The nanobody covered a patch of a cupin domain protein from Pseudomonadota made of two short helical stretches, the loops around them and a little exposed strand. The surface mixed acidic and basic side chains with nonpolar ones and open backbone.

Target sequence: MNELTKGPSRVIGPDEGQSFWQPGPHHGHMTIKVGPGVEDDSDPGFAFGTQVLPPGCYVREHGHARNTEILFIYEGTGSAELDGVSQRIGPGSTILLGKYVGHTITNDGAVDMKFAWFFTPPGLDDVIRAVGIPKSEGDSPPQSFERPANMPEILKAAGYATAEEIAAAVRE

Starting nanobody (VHH): EVQLVESGGGLVQAGGSLRLFCAASGFTLRRYAIAWLRQAPGKRREWVALIFASRNTYYADSVKDRFTISRDNAKNTVSLQMNSLKPEDTAIYFCARLYGNVFDLWGQGTQVTVSS

The predicted pose of the binder on its target:
């Protein structure tokens, strides 16, 4: 091929995207901005979005067998625990999460923690759509709800590592 | 009005193959996970295969390596290629959308019968 072809481009507004309430212990919401099936049938090779984690809530410990994740905190403060090591995070903090790194994000502050997530290859977006409850702008939070009974199968299909794999993986 | 409609079922000899199709109308499949489930007479409905918008896939152990799920977003369909069919694969096969913490949309089902 001798022809240069431009990739896609657009501005995605702060209220645009596919938004979903999350089950406990998160109790917040996540928004998918970029990824497979968002604009067209193409696969950009990653997924990107944002999330809002309310005070006193946390992202349950997990890790990824096939994916690298980056988190960027733009509002609020809290802690990240990576393979058992806890560090304070706040606006400007960037968190790199390689394969099999067990991690938990906790909002122990008084305001929402807001952060972007980047995930390559895609998979987090699959989970968000499968387990969350669709959210429209301006909606009130639903009553607390549980993860579906088939959550382990959903997570495995989306590339999540099991707790056993995380515990067994060797650091370098 | 949103629908899923299955097709491609029928009678086949053991060891044979069938391809099932799940066609969506009233919405576009590209952002949704679609599962195939099946129900044999006197048994509970069981999960068979799942494909996500990312094209990540997952299969029940009983069909792994024999069945292949795929999606064609341009045709707004998901298909299930079933090879090396066994009498125990006899069932009504349903496609369903996995969205919002539930299977929120179901097809009417298509019969697959595998004879000895």
């Amino acid at each position: 091929m001798n022809e240069l072809t431009k990739g896609p481009s657009r501005v995605i507004g702060p209220d645009e995207g596919q938004s979903f309430w999350q089950p406990g212990p998160h109790h917040g919401h996540m928004t998918i901005k970029v990824g497979p099936g968002v604009e067209d049938d193409s696969d950009p090779g990653f997924a990107f979005g944002t999330q809002v984690l309310p005070p006193g809530c946390y992202v349950r410990e997990h890790g990824h067998a096939r994916n690298t994740e980056i988190l960027f905190i733009y509002e609020g403060t809290g802690s990240a625990e990576l393979d058992g090591v806890s560090q304070r995070i706040g606006p400007g903090s960037t968190i790199l999460l390689g394969k099999y790194v067990g991690h938990t994000i906790t909002n122990d502050g008084a305001v929402d923690m807001k952060f972007a997530w980047f995930f390559t290859p895609p998979g987090l977006d699959d989970v968000i759509r499968a387990v969350g409850i669709p959210k429209s702008e301006g909606d009130s939070p639903p009553q607390s709800f549980e993860r579906p009974a088939n959550m382990p199968e959903i997570l495995k299909a989306a590339g999540y590592a099991t707790a056993e794999e995380i515990a067994a993986a060797v650091r370098e | 009005e949103v629908q899923l409609v299955e097709s491609g079922g029928g009678l086949v000899q053991a060891g044979g193959s069938l391809r099932l199709f799940c066609a969506a109308s009233g919405f576009t499949l590209r952002r949704y996970a679609i599962a195939w489930l099946r129900q044999a007479p006197g048994k509970r409905r069981e999960w068979v295969a799942l494909i996500f918008a990312s094209r990540n896939t997952y299969y029940a152990d009983s069909v792994k390596d024999r069945f292949t799920i795929s999606r064609d977003n341009a045709k707004n369909t998901v298909s299930l290629q079933m090879n090396s069919l066994k009498p125990e694969d006899t069932a009504i096969y349903f496609c369903a959308r996995l969205y919002g913490n539930v299977f929120d949309l179901w097809g009417q089902g298509t019969q697959v019968t595998v004879s000895s």

Residues are numbered sequentially along each chain, not by an antibody scheme. The structures and all effects on binding came from prediction, so they are presumably reasonable guesses, but none was measured.

At the start, CDR1 lay near target Q18, G37 and D40. CDR2 met target D126 and the helix around A157, while CDR3 ran along target R129 to V131. Every substitution below was on the binder, and each candidate was compared with the reference, the best design up to that point.

## Candidate 1: S54D/T57N

In CDR2, S54 touched target P36 and hydrogen bonded to target D126, while T57 only grazed target A157. With S54D/T57N installed, the nanobody was predicted to be an inferior binder. No reliable pose emerged, but placing a carboxylate beside target D126 was a plausible cause.

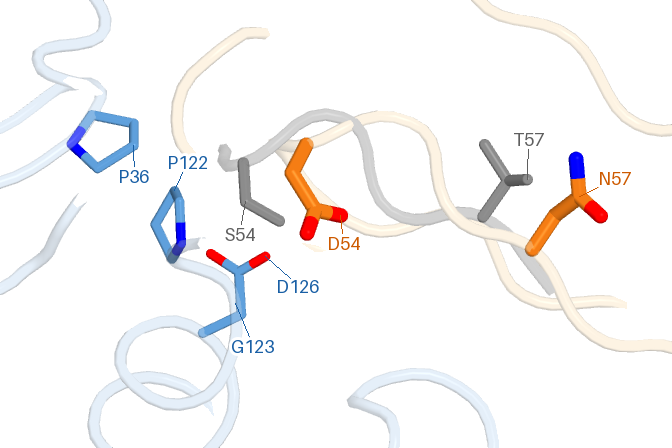
S54D/T57N near target P36, P122 and D126, with old side chains gray, new ones orange and target residues blue. The close-ups each come from a single predicted structure, whose polar contacts are dashed; some don't hold up in repeat predictions, and the text doesn't count them.

## Candidate 2: L98D/Y99F

In CDR3, L98 rested against target A130 and I154, and Y99 against target F20 and P134. L98D/Y99F sent predicted binding far below the reference. The complex could not be modelled with confidence. Burying a charge among nonpolar groups probably cost more than removing the tyrosine hydroxyl.

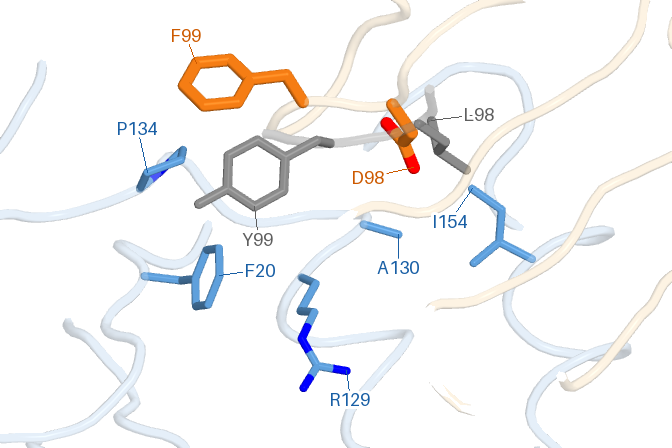
L98D/Y99F with target F20, A130, P134 and I154.

## Candidate 3: S54A/Y58W

This candidate removed the S54 hydroxyl next to target D126 and replaced Y58, which lay along target E153, K156 and A157. Introducing S54A/Y58W increased the predicted affinity, and it became the reference.

A54 kept the backbone hydrogen bond to target D126 and touched target P122 as well as P36. W58 had the same partners as the tyrosine, and binder A53 gained a backbone bond to target D126. A methyl group may have suited the prolines, and the larger ring the helix face, though the two effects could not be separated.

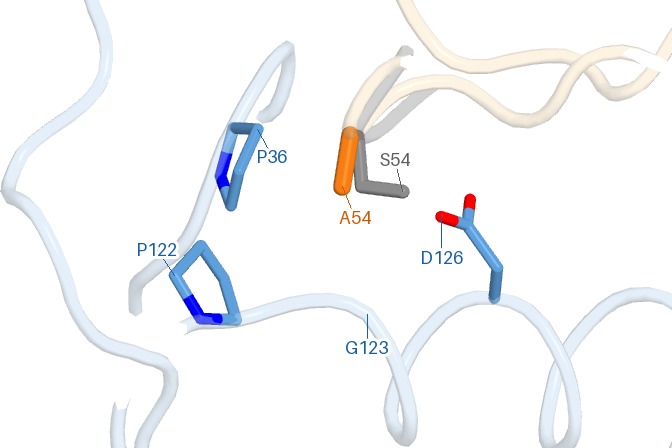
S54A beside target P36, P122 and D126.

## Candidate 4: R31Y/F52S

R31 in CDR1 contacted target Q18 and G37 and bonded to the backbone of target V38. F52 in CDR2 covered target D126, A157 and A158. With R31Y/F52S, predicted binding went down sharply, and no convincing pose remained. Serine probably left a gap where the ring had spanned both helices, and losing the arginine may have added to the cost.

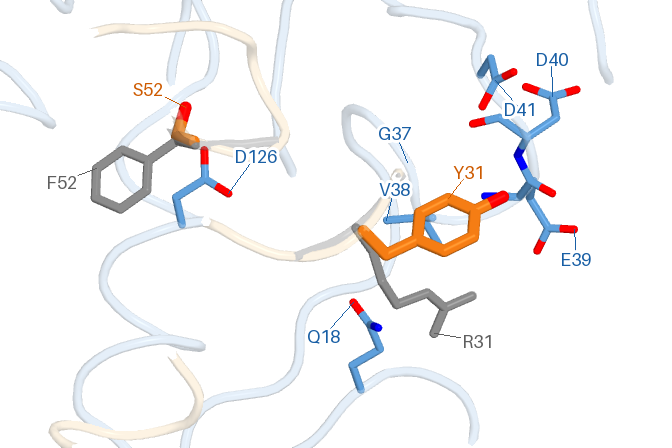
R31Y/F52S laid onto the reference pose, with target Q18, G37, V38 and D126.

## Candidate 5: A54S/N101G

A54 sat against the target's two prolines. N101 in CDR3 hydrogen bonded to the backbone of target A130, V131, G132 and E146, and touched target V131 and P148. The A54S/N101G variant, set against the reference, was a weaker binder in the prediction.

G101 kept only the backbone bond to target A130. S54 regained its hydrogen bond to target D126 but lost target P122. The restored bond apparently could not make up for the contacts given away.

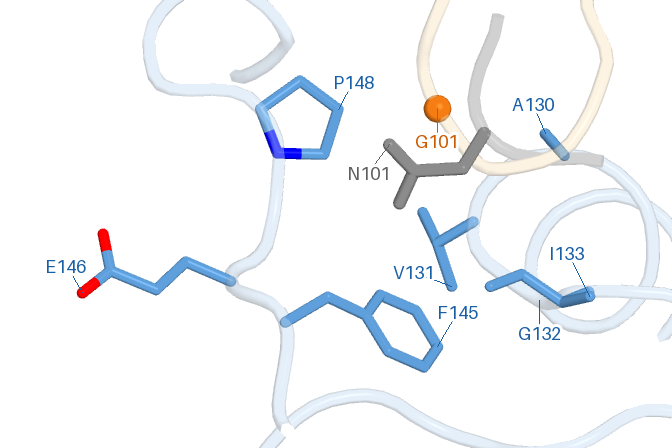
N101G among target A130, V131, G132, E146 and P148.

## Candidate 6: L50I/N56D

Both CDR2 residues made only glancing contact, L50 with target A157 and N56 with target P122, G123, A157 and A158. With L50I/N56D installed, the nanobody was predicted to be a far inferior binder.

I50 found no lasting partner. D56 formed a salt bridge with target R66 but also came close to target D126, and that repulsion may have outweighed the new pairing.

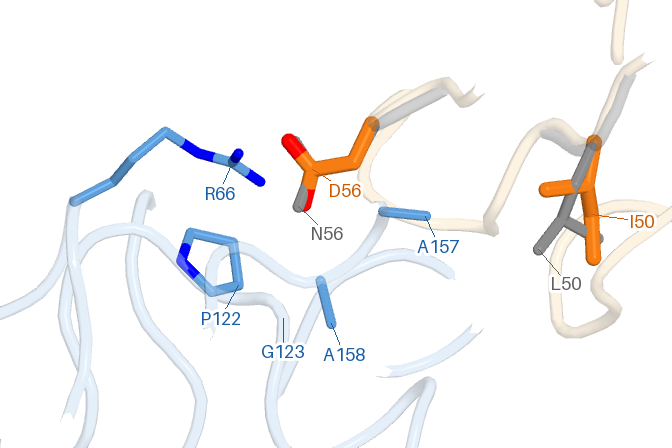
L50I/N56D with target R66, P122, A157 and A158.

## Candidate 7: R31Y/A54G

R31 reached target Q18, G37 and V38, and the A54 methyl met target P36 and P122. R31Y/A54G took computed binding well below the reference.

Y31 lay against target G37 and V38 without the arginine's hydrogen bond. G54 still bonded to target D126 through its backbone but touched neither proline, and binder R30 lost target G37. Both substitutions gave up contacts, so either could have been responsible.

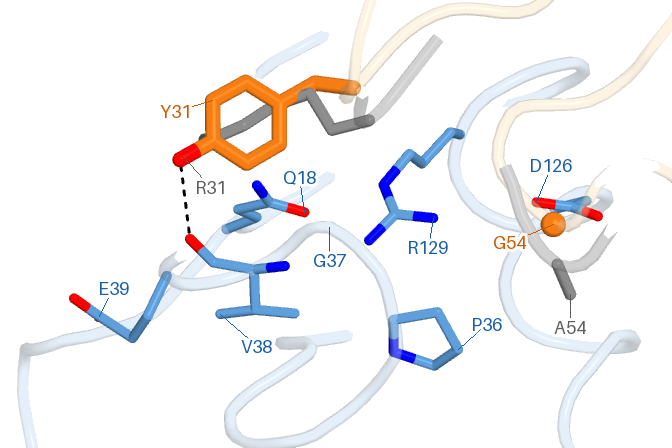
R31Y/A54G near target Q18, P36, G37, V38 and D126.

## Candidate 8: A53N/G100T

Both residues bound through their backbones, A53 in CDR2 to target D126 and G100 in CDR3 to target R129. Introducing A53N/G100T greatly decreased the predicted affinity, leaving no trustworthy pose. A branched side chain at 100 may have disrupted the close approach that glycine allowed, although A53N could not be excluded.

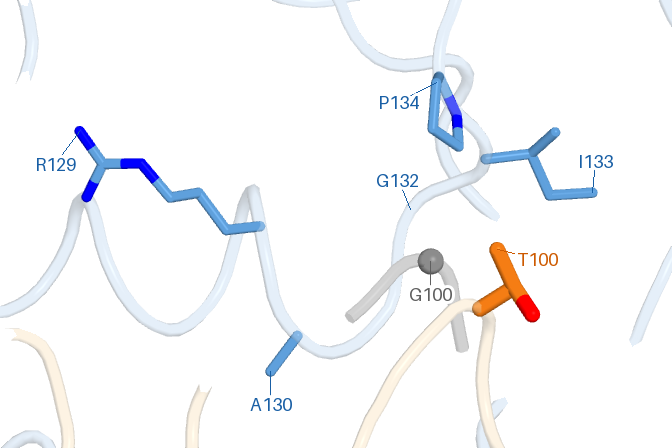
G100T beside target R129, A130 and G132.

## Candidate 9: A54L/F103L

A54 occupied the space by target P36, P122 and D126, while F103 in CDR3 just brushed target N150. Under A54L/F103L, predicted binding fell steeply. The binder could not be placed with confidence. Leucine was probably too large for position 54, though F103 might also have supported the CDR3 loop.

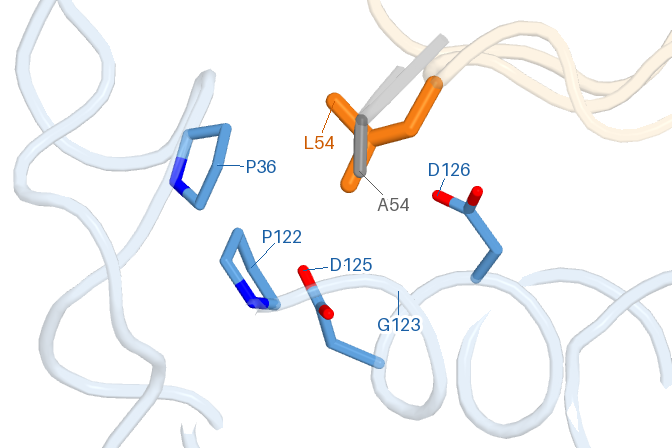
A54L with target P36, P122, G123 and D126.

## Candidate 10: A53K/N101D

A53 bonded to target D126, and N101 to the target backbone around V131 and E146. The A53K/N101D variant was predicted to be a much weaker binder than the reference, and it had no dependable pose. Aspartate cannot donate side-chain hydrogen bonds to backbone carbonyls as asparagine can. The lysine might also have been unwelcome near target R129.

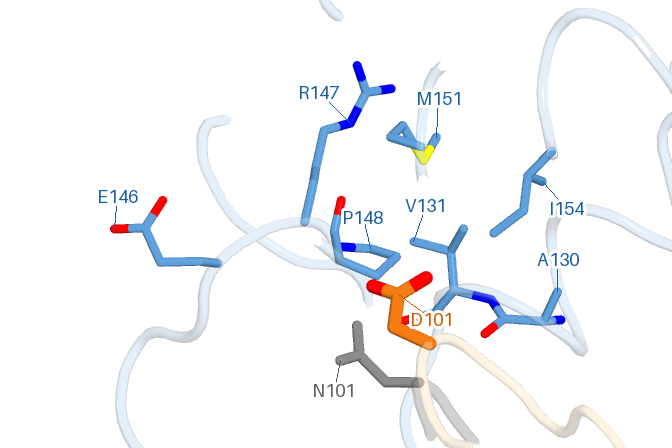
N101D laid onto the reference pose, with target A130, V131, E146 and P148.

## Candidate 11: L98F/N101R

L98 touched target A130 and I154, and N101 sat between target V131 and P148. With L98F/N101R installed, the nanobody was predicted to be a superior binder, and it became the reference.

F98 contacted target A130 and M151. R101 kept the bonds to the backbone of target A130, V131 and E146, and now also lay against target G132 and F145. Binder L50, F52 and W58 closed around target I154. Arginine likely combined hydrogen bond donation with greater reach, but the credit belonged to the pair.

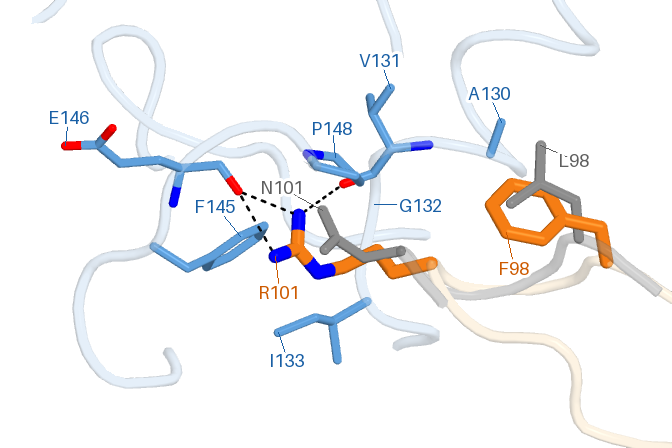
L98F/N101R with target A130, V131, F145, E146 and P148.

## Candidate 12: F98Y/R101G

F98 met target A130 and M151, while R101 extended to target F145, E146 and P148. F98Y/R101G left modelled binding far below the reference.

Y98 traded target M151 for I154 and hydrogen bonded to target N150. G101 retained only its backbone bond to target A130, and binder W47, L50 and W58 came away from target I154. The added polar contact seemed a poor exchange for these losses.

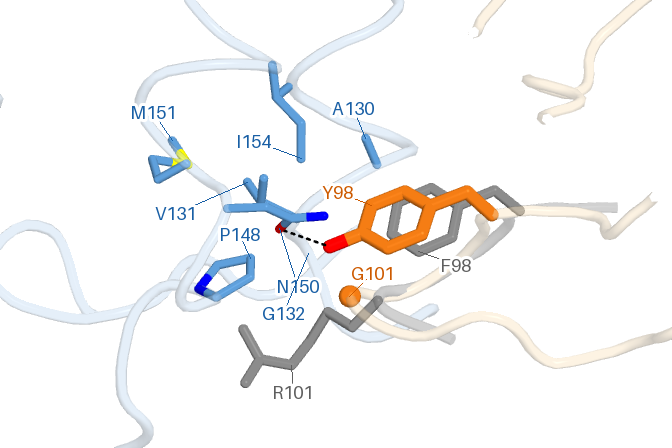
F98Y/R101G near target A130, V131, N150, M151 and I154.

## Candidate 13: A54S/R101G

A54 touched target P36 and P122, and R101 filled the site between target V131 and F145. Introducing A54S/R101G decreased the predicted affinity by a wide margin.

S54 hydrogen bonded to target D126 but left both prolines, and G101 again held only target A130. Every candidate with glycine at 101 had now fared worse than its reference, suggesting that a side chain was needed there.

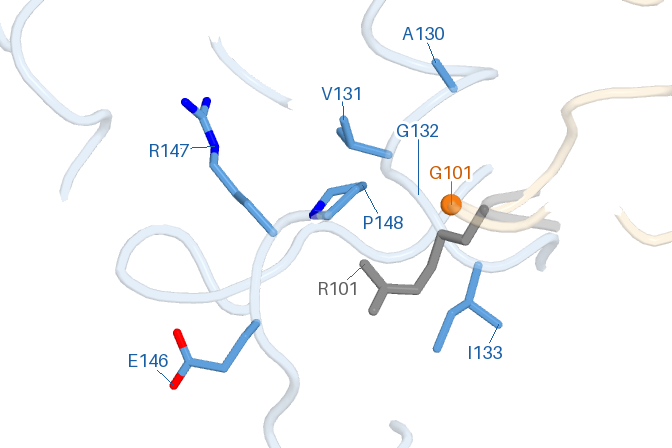
R101G with target A130, V131, E146 and P148.

## Candidate 14: R31H/W58F

In this reference, R31 touched only target G37. W58 hydrogen bonded to target E153 and covered target E153, I154 and A157. With R31H/W58F, predicted binding dropped a long way.

H31 gained hydrogen bonds to target Q18, G37 and R129. F58, however, lacked the indole NH that had bonded to target E153, and it lost target I154, as did binder W47 and L50. The loosening around that isoleucine was the likelier explanation.

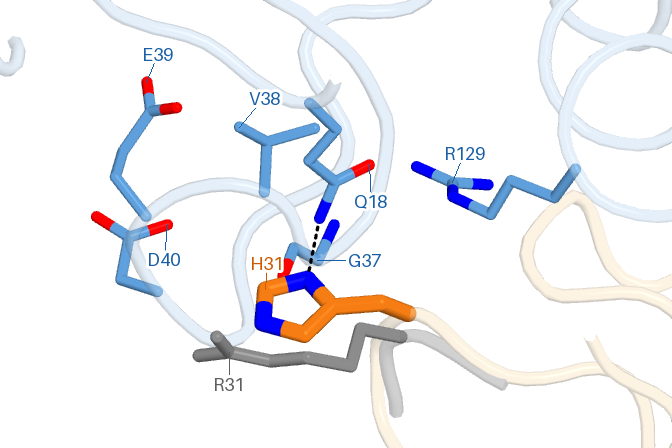
R31H beside target Q18, G37 and R129.

## Candidate 15: A54S/R101N

These substitutions restored the starting residues in place of A54, by the target prolines, and R101, by target F145. Set against the reference, the A54S/R101N variant was computed to be a far weaker binder.

N101 still bonded to target A130 and E146, but lost the bond to target V131 and the contacts with target G132 and F145. S54 again left the prolines, and binder A53 lost its bond to target D126. Since F98 stayed in place, the result suggested that A54, R101 or both mattered in their own right.

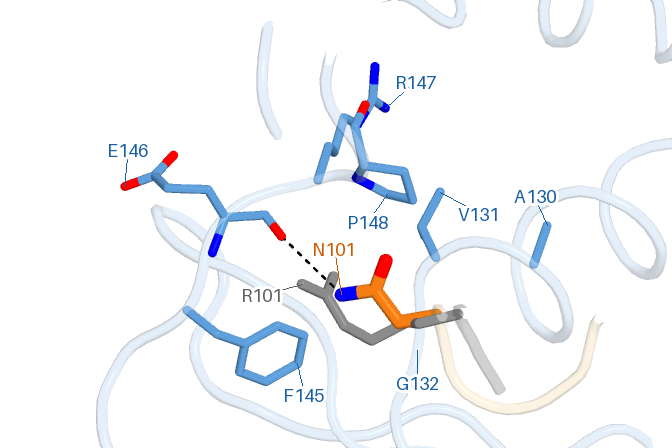
R101N among target V131, G132, F145, E146 and P148.

## Candidate 16: F98Y/Y99F

This moved a hydroxyl onto F98, which faced target A130 and M151, and off Y99, which faced target F20 and P134. With F98Y/Y99F installed, the nanobody was predicted to be an inferior binder.

F99 kept the same partners, whereas Y98 lost target M151. Binder W47 and L50 also left target I154, as in candidate 12. That pointed to the hydroxyl at 98 disturbing a nonpolar cluster.

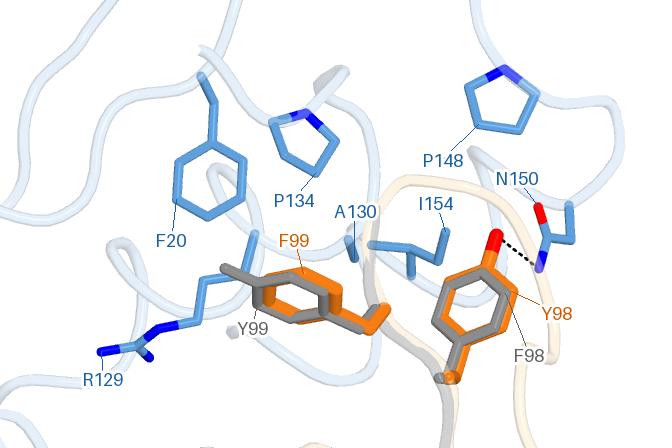
F98Y/Y99F with target F20, A130, P134 and I154.

## Candidate 17: L50F/A53Q

L50 touched target I154, and A53 contributed only its backbone bond to target D126. L50F/A53Q raised predicted binding above the reference, and both substitutions were kept.

F50 stayed against target I154. Q53 preserved the backbone bond and laid its side chain along target G37, D126 and R129, while binder R31 lost target G37. The ring may have filled the cluster more fully. Glutamine perhaps offered reach that asparagine lacked without lysine's charge, but none of these residues was tested alone.

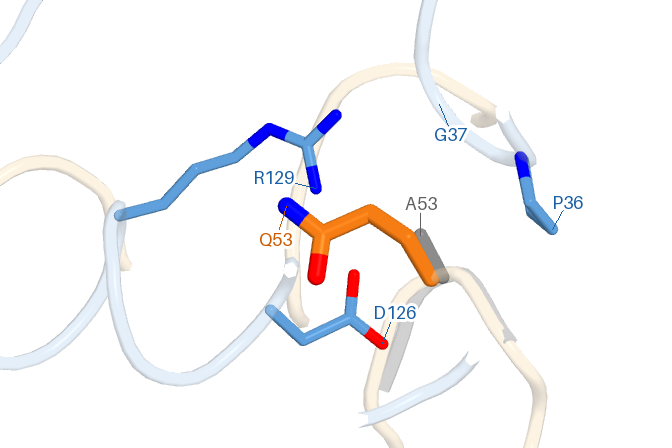
A53Q with target P36, G37, D126 and R129.

## What the target wanted

Candidate 17 was the best design overall. It carried L50F/A53Q/S54A/Y58W/L98F/N101R, had a confidently modelled interface and was predicted to bind far better than the start.

Final sequence: EVQLVESGGGLVQAGGSLRLFCAASGFTLRRYAIAWLRQAPGKRREWVAFIFQARNTWYADSVKDRFTISRDNAKNTVSLQMNSLKPEDTAIYFCARFYGRVFDLWGQGTQVTVSS

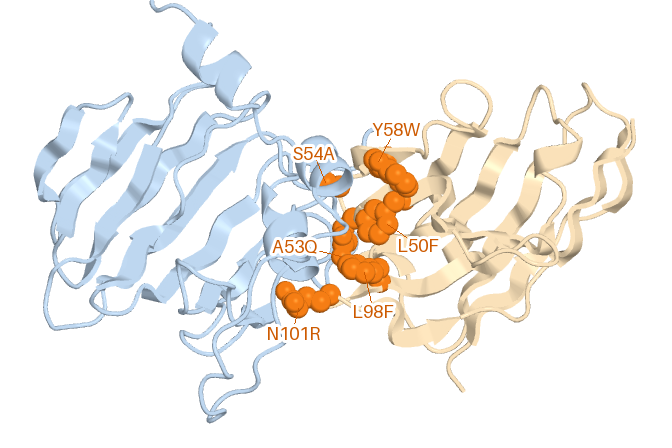
The final complex, with the target pale blue, the binder pale orange and the side chains changed from the start shown as orange spheres.

Because substitutions came in pairs, the preferences at single positions remained inferences. The predictions favored an aromatic cluster of binder W47, F50, F52 and W58 around target I154, with F98 against target A130 and M151 and a ring at 99 over target F20 and P134. They also favored backbone bonds from binder 53 and 54 to target D126, with glutamine at 53 and a small, nonpolar alanine at 54.

In CDR3, the favored arrangement was glycine at 100, bonded to target R129, followed by arginine, a long hydrogen bond donor reaching target F145 and the backbone of V131 and E146. At the edge, binder R30 and R55 formed salt bridges with target D43, although neither was varied.

The predictions disfavored designs with aspartate at binder 54, 56, 98 or 101, smaller residues at 52, 58 or 101, leucine or glycine at 54, tyrosine at 98, threonine at 100, or a replacement for R31. New hydrogen bonds and salt bridges repeatedly failed to lift predicted binding when they came with lost nonpolar contact or a nearby like charge.